The target is a RelE/ParE family toxin, or possibly one domain of it, from a type II toxin-antitoxin system of an Acidimicrobiia bacterium. Its site spans strands and loops rich in basic and aromatic side chains. The binder is a helical minibinder of 94 residues. All structures and binding outcomes here are computed, not measured.

Target sequence: MMPRRRDRVAPPPRKGGWDCRYASNAAANSWGQFGASVPNNIRSAWELITADPRNRSKRQHPLRGRFATATVNGIQLPQWQYEVTGGGRIWYCIDDDKKTIWVTAVHPGHPKATE

Starting binder: EEERERYDRLVEEGLEELAEEIGDNEAALLFFHMAMVAFEYELDGDEFLNMSEEEQDELLDELAEEYGFYSTEDFTPEELSIIRKKINEVLEAQ

Predicted complex (target, then binder):
């Protein structure tokens, strides 16, 4: 859809940075819901992932085993996890051909029973 | 580097073996995976190996809660014991 007047301005990707898109409507909905609850944390995650999707740390790492790949637009791609806050997790695939990060899932974690 | 590649292979093998033992409990498999990342960056593997089984289980319960897993909802005590044994195996092989 082409941008219209009064739309929120979307900055272009930084030189050398990655585009970031949803792999599915479910991922988009989950991202929106989780982001509404922790907007600063999800913004930081977005910035770190799009700057260096292959950085490895306690919070950011490739998934392994049955989690190691996901199919995006018919193409099997490597899948990674970024841990946002206590139990919240973003799963994303890295698409080198399109220089695009595909968000495949957002897991908000399990709230404690009294929280 | 070669140490990271070796660790990655041990974790991959551990995940496969764990999946064969407990089946398709994805929460248990993911917790094992996240625990192994914690031992890579934060936790002392030698210290863990020297703990009693009870101390190891307590640490793993705390870690699971930190990661947003509830051991009463996501995996059974038997599954936690199997995860603990697999963690020990990977850390000992490292």
């Amino acid at each position: 859809m082409m941008p219209r007047r009064r739309d929120r301005v979307a900055p272009p990707p930084r030189k050398g940075g990655w585009d970031c898109r949803y792999a599915s409507n479910a991922a988009a909905n989950s991202w929106g819901q989780f982001g509404a609850s922790v907007p600063n944390n999800i913004r930081s995650a977005w910035e770190l992932i799009t700057a260096d999707p292959r950085n490895r740390s306690k919070r950011q790492h490739p998934l392994r085993g049955r989690f190691a790949t996901a199919t995006v637009n018919g193409i099997q791609l490597p899948q990674w996890q970024y841990e946002v806050t206590g139990g919240g997790r973003i799963w994303y695939c890295i698409d080198d051909d399109k220089k695009t990060i595909w968000v495949t899932a957002v897991h908000p974690g399990h709230p404690k029973a009294t929280e | 580097e070669e140490e990271r590649e070796r660790y990655d292979r041990l974790v991959e093998e551990g995940l496969e073996e764990l999946a064969e033992e407990i089946g398709d409990n994805e929460a248990a498999l993911l917790f094992f995976h996240m625990a192994m990342v914690a031992f890579e960056y934060e936790l002392d593997g030698d210290e863990f190996l020297n703990m009693s089984e009870e101390e190891q289980d307590e640490l793993l319960d705390e870690l699971a809660e930190e990661y947003g897993f509830y051991s009463t909802e996501d995996f059974t005590p038997e599954e936690l014991s199997i995860i603990r044994k697999k963690i020990n195996e990977v850390l000992e092989a490292q």

Each step edits the current lead, which at first is the starting binder.

Step 1 is H33Q/M34E/S81A. Judged against the current lead, it confers improved predicted binding. In binder helix 2, Q33 keeps the histidine's hydrogen bond to the backbone of target R64. Where M34 only rested against target R89, E34 forms a salt bridge with it and hydrogen-bonds to target Q81. Binder position 81 makes no lasting contact. The new charge pair is a plausible cause, though no edit is tested alone. This variant becomes the current lead.

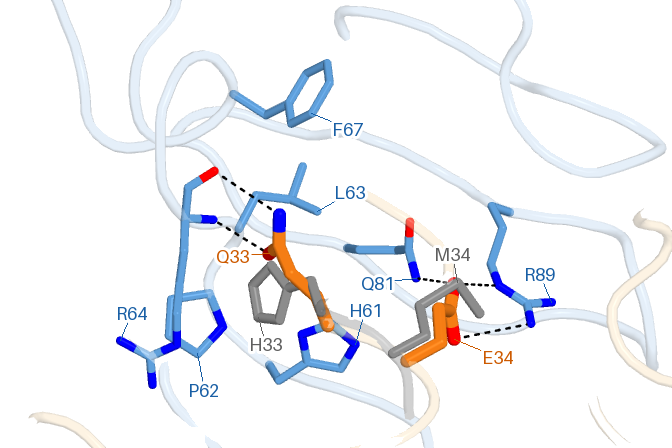
H33Q and M34E near target R64, Q81 and R89, with old side chains gray, new ones orange and target residues blue. Only one of the repeated predictions is pictured each time, with dashes for its possible hydrogen bonds; a bond that most other predictions lack is treated as absent in the text.

Step 2 is E12D/Y41D/F69R. It seems from the prediction that this variant binds less strongly than the current lead. D12 keeps the salt bridge to target R64, but D41 gives up the tyrosine's packing on target S57. In a binder loop, R69 trades contact with target H110 for a place beside target H107 and R89, where like charges probably repel. The edits are dropped.

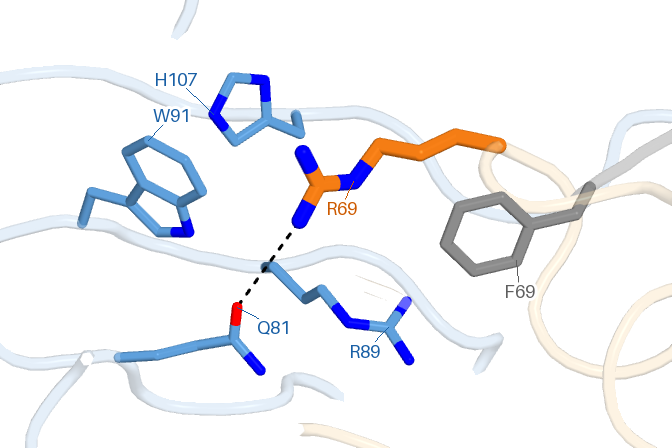
F69R near target R89 and H107, with the old binder laid onto the new pose.

Step 3, E12Y/L15N/E40H, is compared with the current lead, and its predicted binding is far worse. No reliable bound structure emerges. The edits remove salt bridges from E12 to target R64 and from E40 to target R56, along with L15's packing on that same R64, so the basic patch probably loses too much support. The lead stands.

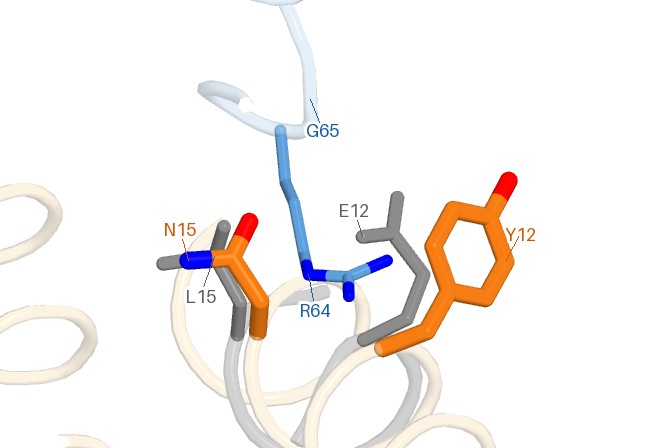
E12Y and L15N near target R64 and G65.

Step 4 is E26T/Y41E. Against the current lead, it confers greatly diminished predicted binding. T26 still touches target F67 and adds a hydrogen bond to target R66. Y41 lay against target S57 and K58, whereas E41 reaches only the serine and forms no salt bridge. An aromatic face may suit this spot better than an acid. Neither edit is kept.

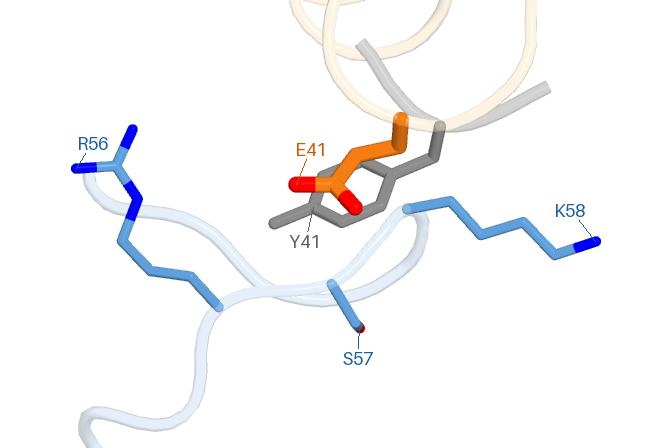
Y41E near target R56, S57 and K58.

Step 5 is R4E/E26K. This variant is expected to bind less strongly than the current lead. In helix 1, E4 turns a like-charge encounter with target R56 into a salt bridge. However, K26, while keeping contact with target F67, brings positive charge against target R66, which may outweigh that gain. The lead is unchanged.

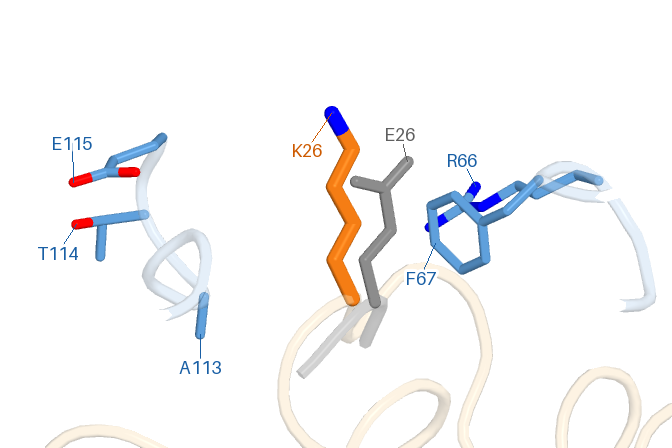
E26K near target R66 and F67.

Step 6, E26R/E34G/E42L, is weighed against the current lead. Its binding is predicted to be far worse, and its placement is uncertain. The edits remove E34's salt bridge to target R89 and E42's to target K58, and again make position 26 positive. Glycine may also weaken helix 2. All are discarded.

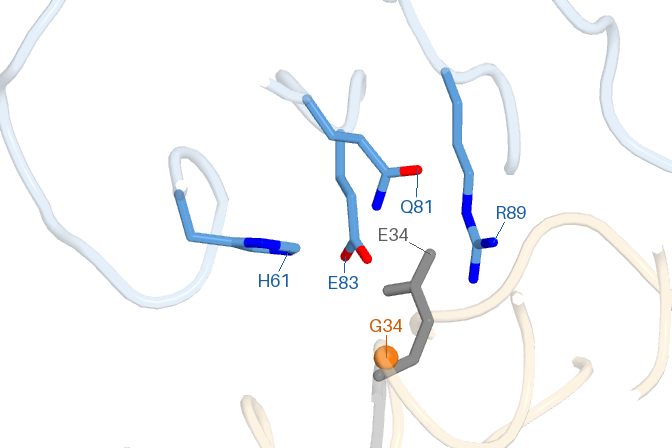
E34G near target Q81, E83 and R89.

Step 7 is V11P/D24N. Relative to the current lead, it confers diminished predicted binding. The loop residue D24 had a salt bridge with target R66, which N24 reduces to a hydrogen bond. V11 only grazed target R64, but proline lacks the backbone NH a helix needs and may distort helix 1. Binder E40 also loses target R56. The lead stays.

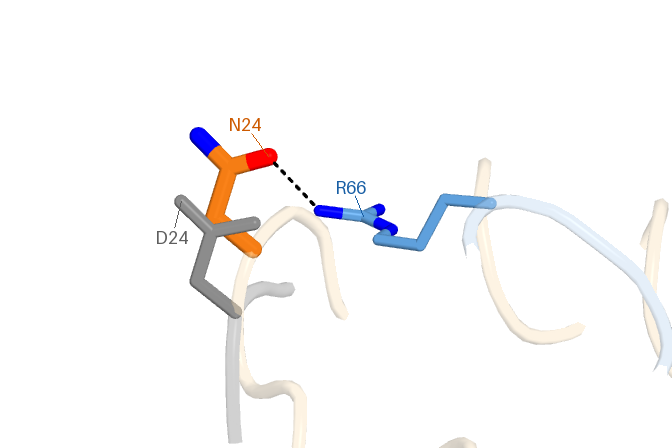
D24N beside target R66.

Step 8 is E12S/L30F/Y67W. This variant appears in the model to bind far less strongly than the current lead. S12 cannot sustain the salt bridge to target R64, and binder E40 loses its own to target R56. F30 still lies on target F67 and W91, while binder W67, like the tyrosine, only brushes the target. Lost charge pairing is a likely cost, though the larger rings may contribute. Nothing carries forward.

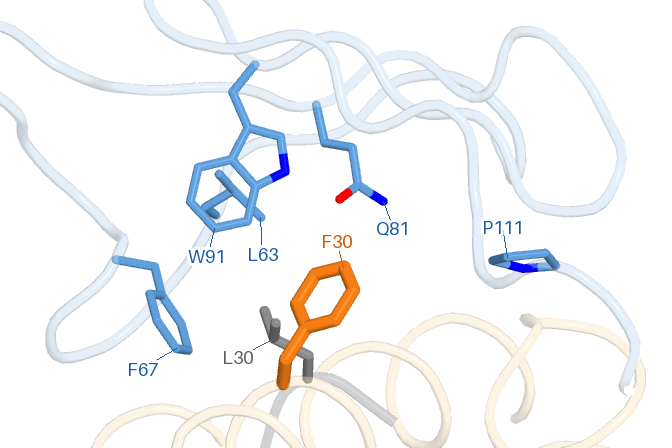
L30F near target F67, Q81 and W91.

Step 9, D24H/G68F, is compared with the current lead, and its predicted binding is about equivalent. H24 replaces the salt bridge to target R66 with a hydrogen bond. Binder G68 hardly met target H110, whereas F68 settles against target G87, P108 and G109. The added packing may offset the lost charge. The lead is retained.

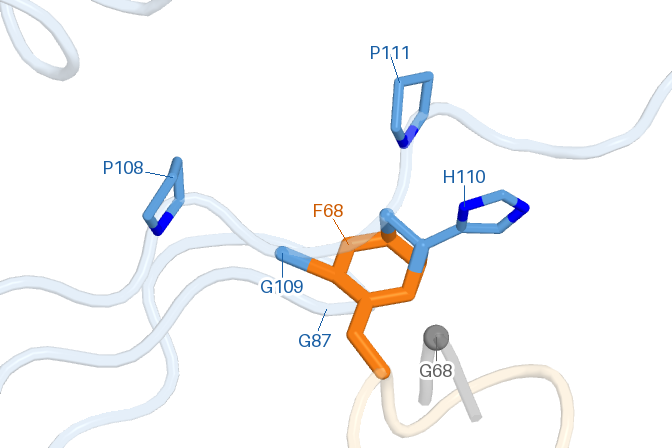
G68F near target G87, P108 and G109.

Step 10 is L30I/Q33D/F69Q. Judged against the current lead, it confers greatly diminished predicted binding. I30 keeps target F67 and W91 but loses P111, and Q69 exchanges ring packing on target H110 for a backbone hydrogen bond. D33 gains a salt bridge to target R64, yet binder E12 loses its bridge to that arginine and E40 its bridge to target R56. The new acid may compete with existing partners. These edits are set aside.

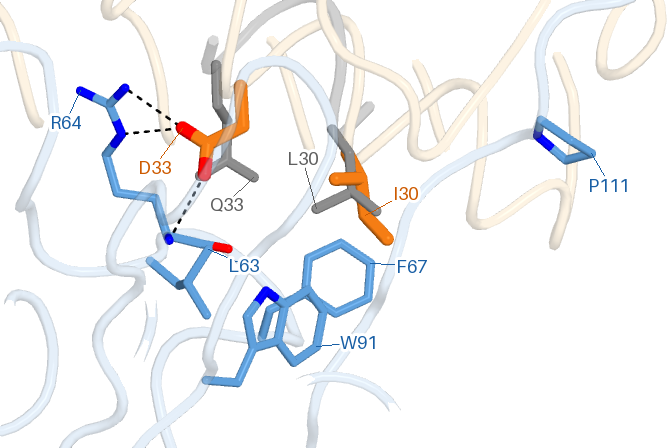
L30I and Q33D near target R64, F67 and W91.

Step 11 is L15M/Y41R/Y67W. The prediction is that this variant binds far less strongly than the current lead, with no dependable pose. L15 packed on target R64, and binder Y67 was peripheral. R41 puts a positive charge where tyrosine lay against target K58, making repulsion one possible cause. The lead holds.

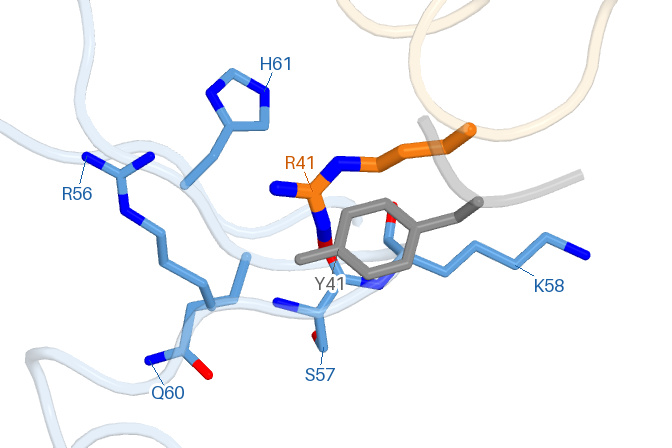
Y41R near target R56, S57 and K58.

Step 12, L15V/L29V/D74V, is assessed against the current lead. Its predicted binding is worse. V15 still touches target R64, while positions 29 and 74 lose faint contacts with target R66/F67 and H110/K112, respectively. Such small losses explain little, though valine's low helix propensity may matter at 15 and 29. The variant is dropped.

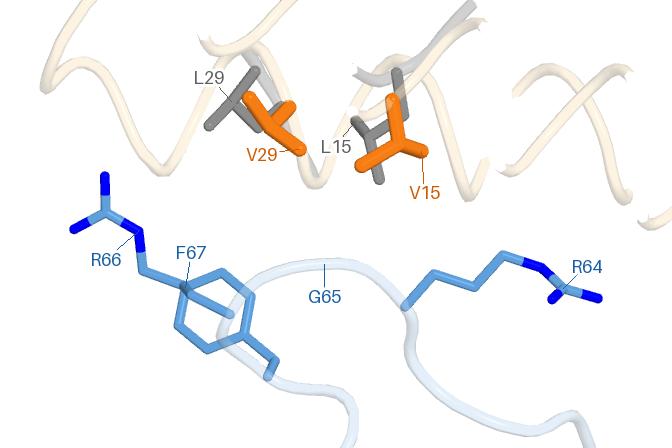
L15V and L29V near target R64, R66 and F67.

Step 13 is E2T/R4E/E12D. Against the current lead, it confers improved predicted binding. T2 stays off the target, and E4, though barely reaching target R56, removes a positive charge beside it. D12 keeps the salt bridge to target R64, against which binder V11 now packs. R4E and E12D each appeared in a losing variant, which suggests that their companions caused those losses. This becomes the current lead.

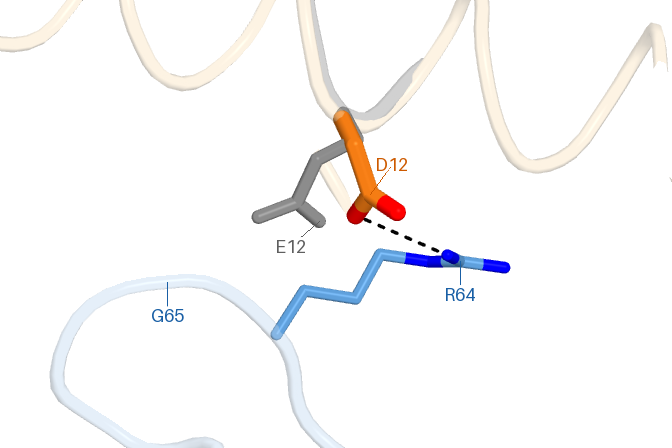
E12D near target R64 and G65.

Step 14 is E3A/A64I. This variant is predicted to bind more strongly than the current lead. Neither binder position holds a contact before or after. Elsewhere, binder E42 bridges to target K58, G68 forms a backbone hydrogen bond with target H110, and F69 packs on target G87. Any effect is presumably indirect, perhaps through I64 in helix 4 positioning the following loop. Both edits enter the current lead.

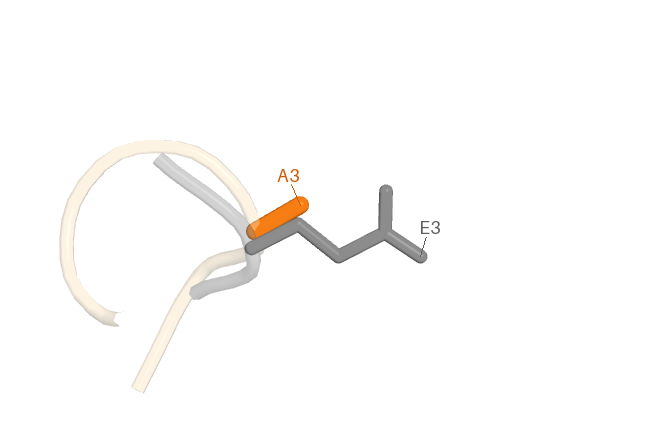
E3A, with no target residue close enough to be drawn.

Step 15, L30S/E34R/Y41L, is compared with the current lead. Its predicted binding is far worse, and no convincing complex forms. S30 strips away the hydrophobic side chain that met target F67 and W91, and L41 removes the ring lying on target S57 and K58. R34 reverses the charge facing target R89. Any of these could be costly, and none is kept.

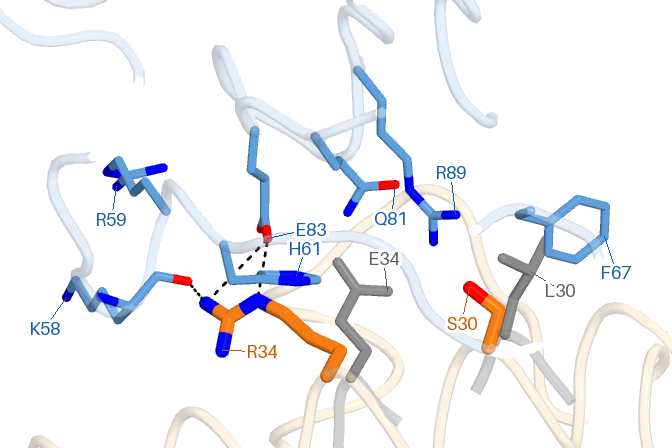
E34R and L30S near target F67, Q81, E83 and R89.

Step 16 is L30F/Q33D/Y70H. Relative to the current lead, it confers greatly diminished predicted binding, with no trustworthy pose. Y70 only skimmed target H110, so suspicion falls on helix 2. F30 may crowd target F67 and W91, and D33 may disturb the arrangement around target R64. Both edits appeared in earlier large losses, though never alone. The lead remains.

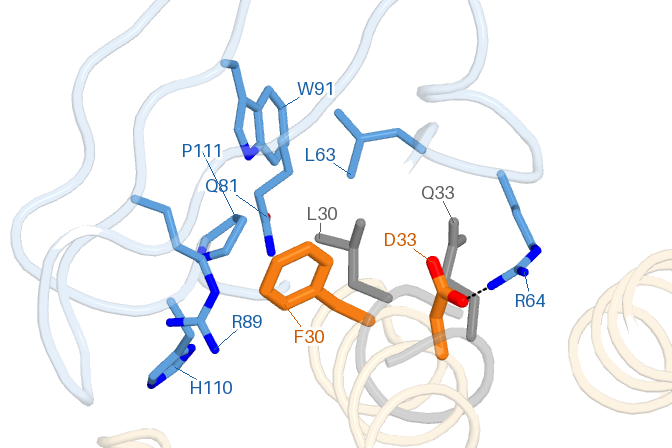
L30F and Q33D near target R64, R89 and W91.

Step 17 is D12H/L15R/L29S. This variant is expected to bind far less strongly than the current lead, and its position is unresolved. H12 removes an acid paired with target R64, R15 puts a likely repulsive charge where leucine packed on that arginine, and S29 removes the leucine that met target R66. The edits are not adopted.

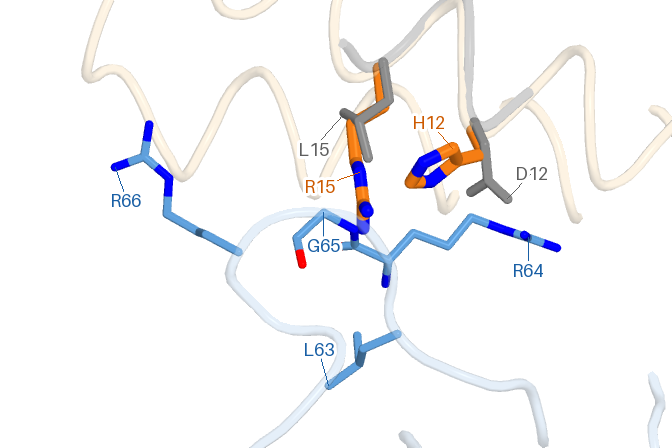
L15R and D12H near target R64 and R66, with the variant laid onto the earlier design's pose.

The best design overall comes from step 14 and carries E2T/E3A/R4E/E12D/H33Q/M34E/A64I/S81A. Its interface is modelled with confidence, and its predicted binding is far better than the starting binder's.

Final binder: ETAEERYDRLVDEGLEELAEEIGDNEAALLFFQEAMVAFEYELDGDEFLNMSEEEQDELLDELIEEYGFYSTEDFTPEELAIIRKKINEVLEAQ

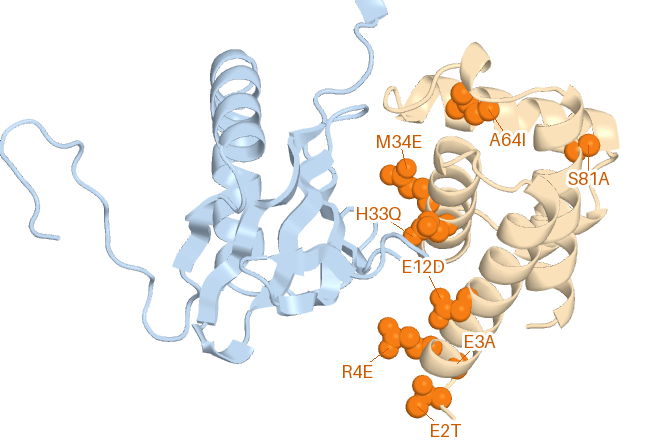
The final complex, with the target pale blue, the binder pale orange and side chains that differ from the start as orange spheres.

The predictions favor acids facing this target's basic residues: binder E4, D8 and E40 at target R56, D8 and D12 at R64, D24 at R66, E34 at R89, and E42 at K58. Position 12 accommodates either acid, while the acid at 24 seems more negotiable.

Between these charges, they favor nonpolar and aromatic packing: binder L15 on target R64, L29 on R66, L30 on F67 and W91, V37 on K58 and H61, Y41 on S57 and K58, and F69 on G87, R89 and H107. A neutral glutamine at binder position 33 hydrogen-bonds to the backbone of target R64.

Since edits always come in groups, the cautions are inferences. The predictions disfavor positive charge at binder positions 15, 26, 34, 41 and 69, loss of the acid at 12, and proline or glycine within the contacting helices. Extra acid is not automatically useful either: variants with one at 33 or 41 fare worse, as do all those that replace L30 or Y41.